# Reading an antibody interface, mutation by mutation

The surface covered here spans two helices and nearby loops of a bacterial DNA polymerase beta domain protein, mixing charged side chains with hydrophobic ones. The binder is an antibody Fv with a heavy chain (HC) and a light chain (LC). Every structure and binding outcome below is computed, not measured.

Target: MSVETRRLIAAITPILQRNRVVSAALFGSVARGEARPDSDLDLLVEFAPDVDLLDAAGLKLELEERLGRPVDLVSRRSLKPRLAPNILADCVPIL

Starting design: VH: QVHLVQSGSELKKPGASVKVSCKASGYNLSEYRTKWVRQAPGQGLEWMGWITSLIDATAYAQGFTGRFVFSLDTSVDTAFLEISSLKTEDTGIYYCATFVRPDDSSSSLFGLVMGVWGRGTLVTVSS VL: QSVLTQPPSASGTPGQSVNISCSGSSSNIGKRDVYWYQQLPGTAPKLLIYRNSNRLSGVPDRFSGSKSDTSASLAISGLRSEDEADYYCATYDGSRRLMLFGGGTKLTVL

Numbering runs sequentially along each chain, not by an antibody scheme. Each trial mutates the running best, initially the starting design, and is compared with it.

## Trial 1

What does HC L109F, in CDR-H3, do?

Result: It is predicted to be neutral. Leucine has no steady target contact, and the larger phenylalanine only grazes target N19. Elsewhere, LC R96 stops packing against target D40. The running best is unchanged.

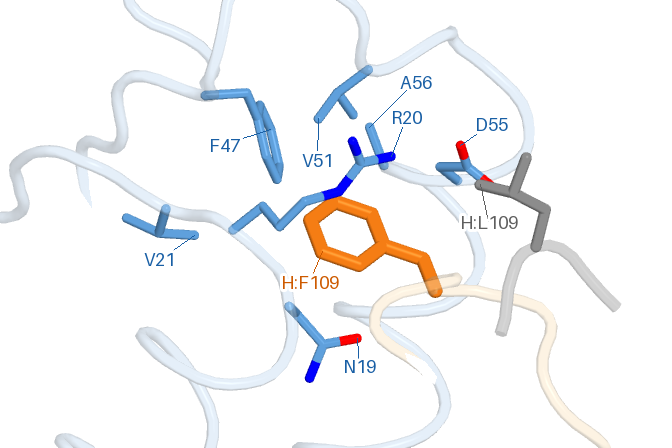
HC L109F near target N19, with the old binder overlaid on the new pose (old side chain gray, new orange, target blue). Each close-up shows one of several predicted models, with close polar atoms joined by dashes; the text goes by what most predictions agree on, which may be fewer bonds.

## Trial 2

What happens when HC F99G removes a ring from CDR-H3?

Result: Computed binding goes up, giving a new running best. Phenylalanine packs against target E65, whereas glycine hardly reaches it. The pose shifts: LC Y92 gains a hydrogen bond to E65, and LC D33 no longer sits close to the like-charged target E64. These gains may outweigh losing LC Y50's packing on target L61 and LC R51's hydrogen bond to the target A57 backbone.

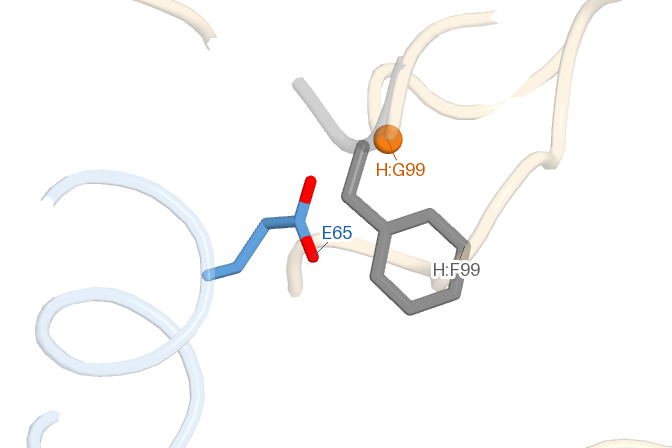
HC F99G beside target E65.

## Trial 3

How does HC E31Q + HC V113Y + LC R96F fare?

Result: The combination is predicted to be beneficial, and all three mutations carry forward. In CDR-H1, HC Q31 trades a salt bridge with target R66 for a hydrogen bond. In CDR-H3, HC 113 swaps a faint touch on target E65 for one on L61, while HC R101 gains packing on target E62.

In CDR-L3, LC F96 packs against target E64, R69 and P70, where arginine packed only on P70. A ring plausibly suits proline and the carbon stems of charged side chains, but no mutation can be credited individually.

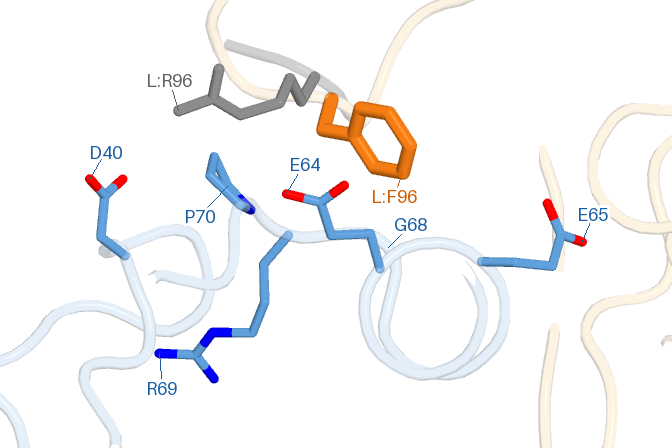
LC R96F with target E64, R69 and P70.

## Trial 4

What follows from HC W50N + HC I55D in CDR-H2?

Result: The pair is predicted to be strongly deleterious and is dropped; no reliable pose emerges. In the running best, HC W50 lies against target G68, and HC I55 against target L8 and L67. Smaller, polar replacements probably cover these spots poorly, though either mutation could be responsible.

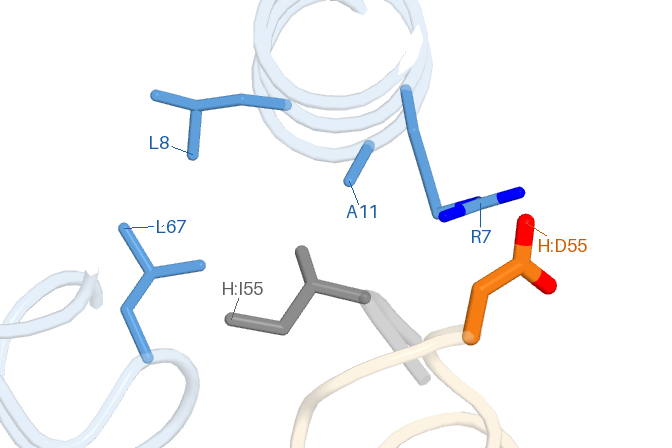
HC I55D near target L8 and L67, overlaid on the earlier pose.

## Trial 5

How does the complex respond to HC D56L in CDR-H2?

Result: The swap is predicted to be harmless but no improvement, so aspartate stays. Aspartate both packs against target R7 and forms a salt bridge with it, while leucine keeps just the packing. The charge pair therefore seems dispensable.

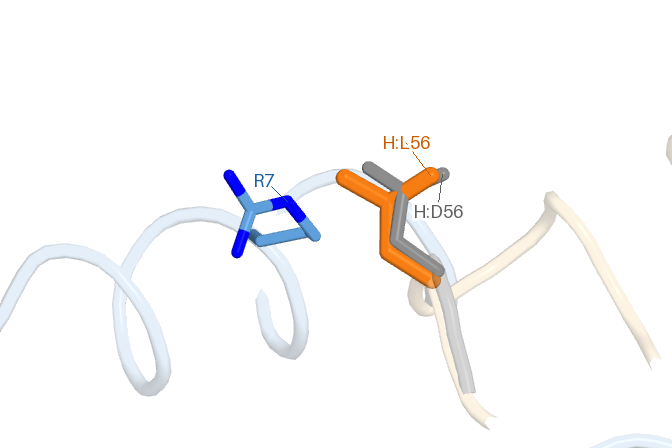
HC D56L beside target R7.

## Trial 6

What is the effect of HC L54H + LC R32K + LC G94R?

Result: Computed binding falls sharply, the pose becomes uncertain, and the set is discarded. HC L54, in CDR-H2, normally packs against target A11 and R66, a site that may disfavor the more polar histidine. LC R32 (CDR-L1) and LC G94 (CDR-L3) only brush target P70, but their mutations could also contribute.

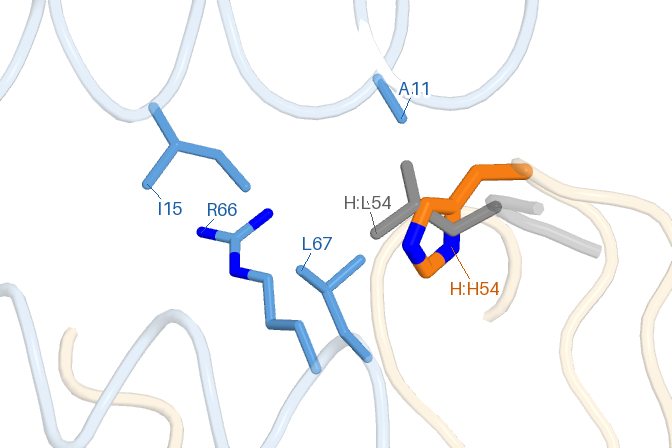
HC L54H near target A11 and R66, overlaid on the earlier pose.

## Trial 7

What comes of HC Y32A in CDR-H1?

Result: This single mutation is predicted to destabilize the complex severely, leaving no dependable pose, so tyrosine stays. Tyrosine both packs against target R66 and hydrogen-bonds to it. Alanine has neither ring nor hydroxyl, suggesting that at least one of those roles matters greatly.

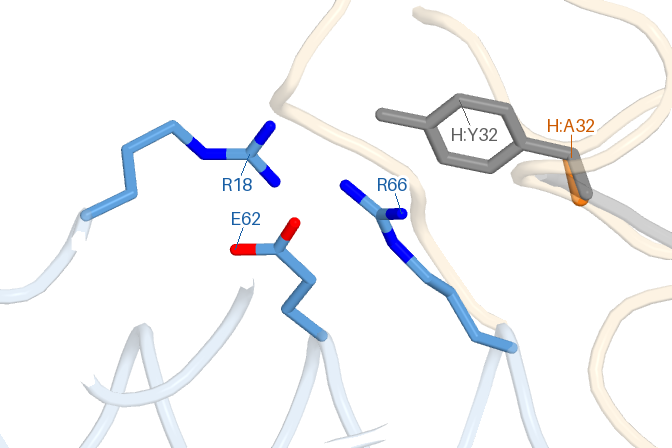
HC Y32A near target R66, overlaid on the earlier pose.

## Trial 8

Where does HC Y32H + HC Y113Q + LC R51V lead?

Result: The set is predicted to be very harmful and is not kept; the binder cannot be placed with confidence. Histidine retains a ring at HC 32 but may lack tyrosine's reach toward target R66. The other mutations alter the surroundings of target L61, which HC Y113 grazes and LC R51, in CDR-L2, packs against. The cause cannot be pinned on one position.

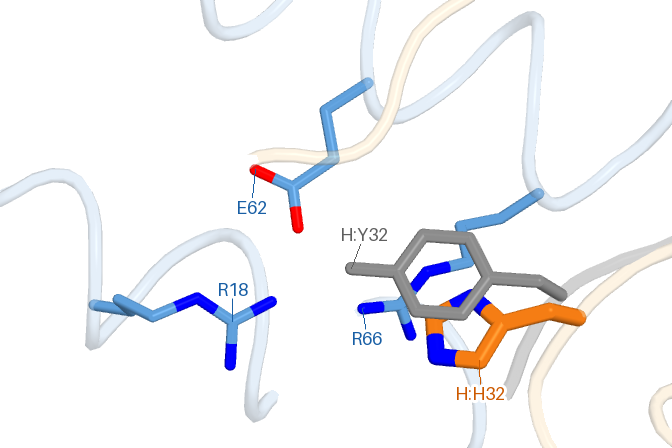
HC Y32H with target R18, E62 and R66.

## Trial 9

What does HC R33T + HC I55W do?

Result: Computed binding drops steeply, with no trustworthy pose, and the running best stands. HC R33, in CDR-H1, grips target E65 through a salt bridge and a backbone hydrogen bond, and packs against target R66 and G68. Threonine is short and uncharged. Tryptophan keeps HC 55 hydrophobic but may be too bulky beside target L8 and L67.

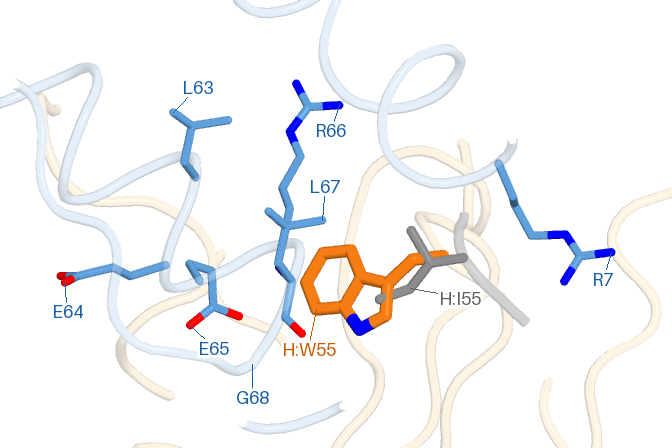
HC I55W near target R7 and L67, overlaid on the earlier pose.

## Trial 10

How does HC Y113S + LC R97H play out?

Result: The pair is predicted to stabilize the complex and becomes the running best. HC 113 moves from grazing target L61 to grazing E65. In CDR-L3, arginine's packing on target D38 gives way to histidine's light contact with D38 and G68.

The gains appear elsewhere: HC L109 now packs against target A57, HC L112 against E64, and HC R33 against E65, although HC R101 loses its salt bridge and packing with target E62. The smaller side chains may let the neighboring residues settle closer.

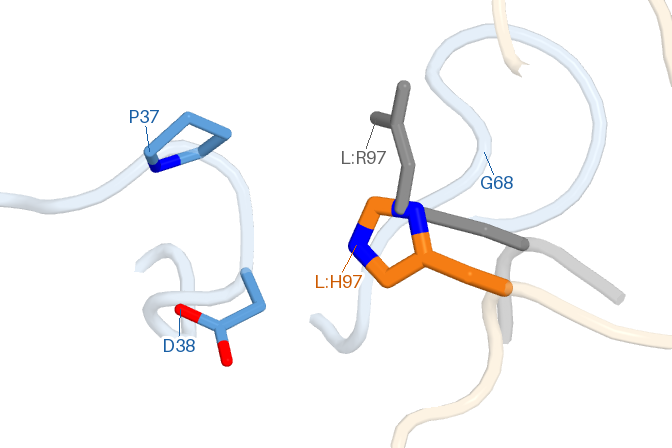
LC R97H with target P37, D38 and G68.

## Trial 11

What happens with HC I55S + HC G111L + LC R51M?

Result: The trio is predicted to be highly deleterious, yields no reliable pose, and is set aside. Serine gives up the hydrophobic bulk that HC I55 lays against target L8 and L67. Leucine may crowd CDR-H3, where HC G111 skims target L61 and E65. Methionine replaces the LC arginine packed against target L61. Any of these could contribute.

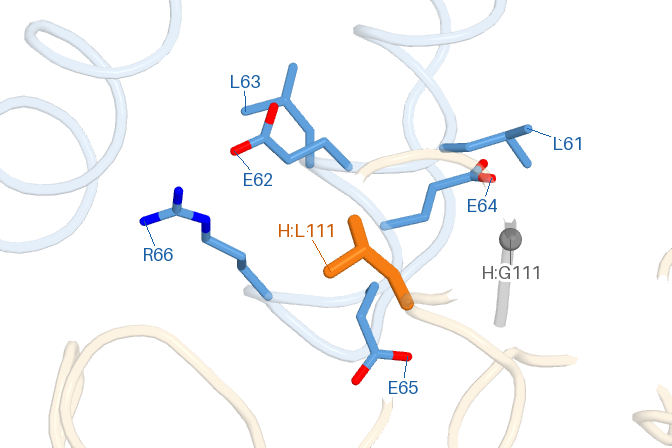
HC G111L near target L61 and E65, overlaid on the earlier pose.

## Trial 12

What is the effect of HC L54R?

Result: On its own, it is predicted to destabilize the complex greatly, and the pose becomes doubtful. Leucine, which is retained, packs against target A11 and R66. Arginine would bring a long, positive side chain next to another arginine. Together with the earlier histidine variant, this suggests a preference for a compact nonpolar residue.

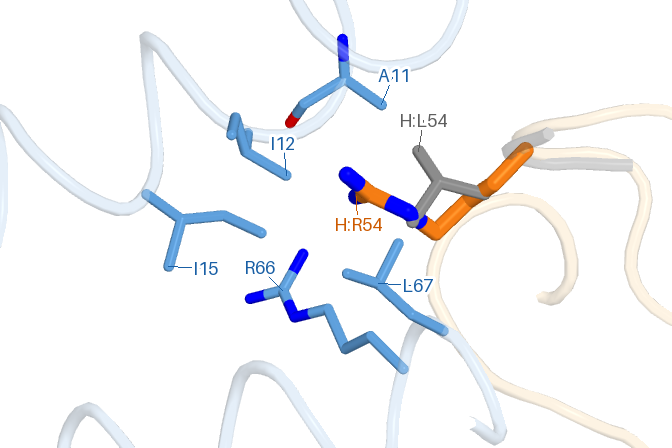
HC L54R near target A11, I15 and R66, overlaid on the earlier pose.

## Trial 13

How does HC R33Y + HC I55E + HC G99N fare?

Result: Computed binding goes far down, no convincing pose remains, and none of the three is kept. Tyrosine cannot reproduce HC R33's salt bridge with target E65. Glutamate puts charge where HC I55 meets target L8 and L67, and asparagine restores bulk at HC 99, near E65. Their separate effects are unknown.

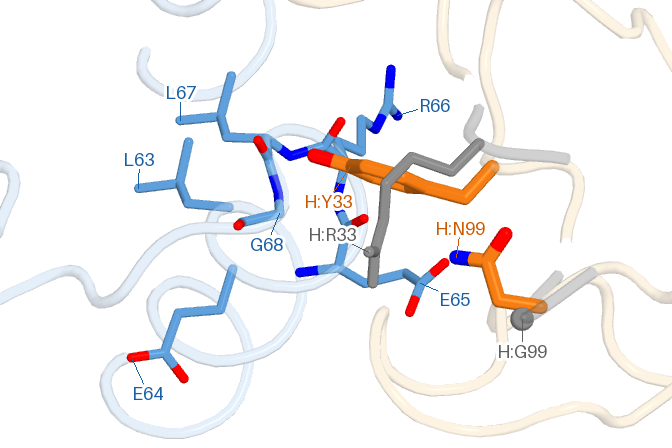
HC R33Y + HC G99N near target E65 and G68, overlaid on the earlier pose.

## Trial 14

What follows from HC R33A + LC F96I?

Result: A large drop in computed binding, without a dependable pose, leaves the running best in place. Alanine removes HC R33's polar hold on target E65, while isoleucine lacks the flat face that LC F96 presents to target E64, R69 and P70. Either loss might suffice.

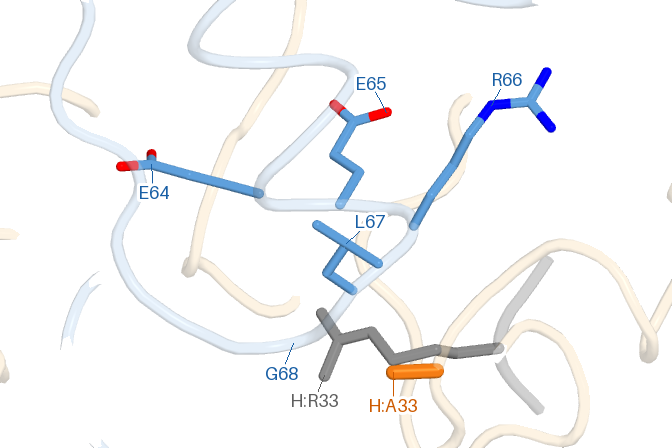
HC R33A with target E64, E65 and G68.

## Trial 15

What does HC Q31F, in CDR-H1, do?

Result: It is predicted to be strongly harmful, so glutamine stays. Glutamine hydrogen-bonds to target R66, whereas phenylalanine makes only slight contact. Since the earlier glutamate also paired with R66, this position seems to need a polar partner for the arginine.

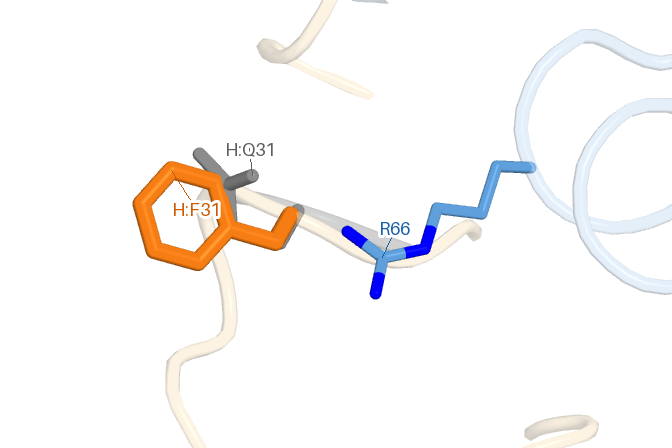
HC Q31F beside target R66.

## What the target wants

The best design overall comes from trial 10, with predicted binding far better than the start and a confidently modelled interface. It carries HC E31Q + HC F99G + HC V113S + LC R96F + LC R97H.

Final design: VH: QVHLVQSGSELKKPGASVKVSCKASGYNLSQYRTKWVRQAPGQGLEWMGWITSLIDATAYAQGFTGRFVFSLDTSVDTAFLEISSLKTEDTGIYYCATGVRPDDSSSSLFGLSMGVWGRGTLVTVSS VL: QSVLTQPPSASGTPGQSVNISCSGSSSNIGKRDVYWYQQLPGTAPKLLIYRNSNRLSGVPDRFSGSKSDTSASLAISGLRSEDEADYYCATYDGSFHLMLFGGGTKLTVL

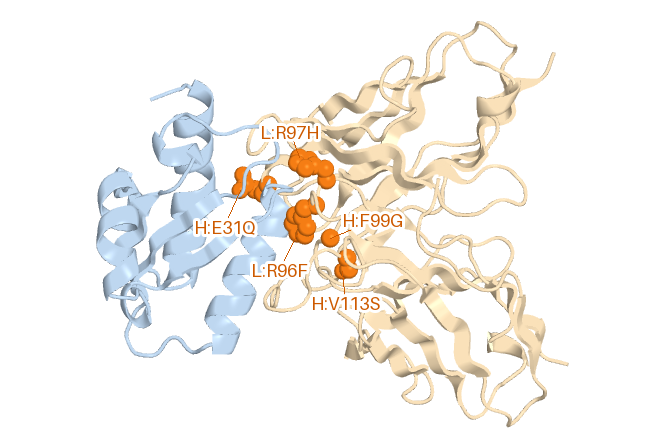
The whole final complex, with the target pale blue, the binder pale orange and side chains that differ from the start as orange spheres.

The predictions favor surrounding target R66 with a hydrogen-bond acceptor at HC 31, tyrosine at HC 32 and leucine at HC 54. Single mutations support each of these positions.

They also favor positive partners for target E65, namely HC R33 and HC K35, and a medium-sized hydrophobic residue at HC 55 against target L8 and L67. Aromatic rings at HC 50 and LC 96 cover target G68 and P70 respectively. This evidence is less direct, since HC K35 is never mutated and the others change only in combinations.

In CDR-H3, the models favor glycine at HC 99 and, less certainly, a small residue at HC 113, with HC L109 and HC L112 packing along the target helix from A57 to E65. HC 56 tolerates losing its charge.

The predictions argue against phenylalanine at HC 31, alanine at HC 32 and arginine at HC 54, and more tentatively against removing HC R33 or making HC 55 polar or bulky.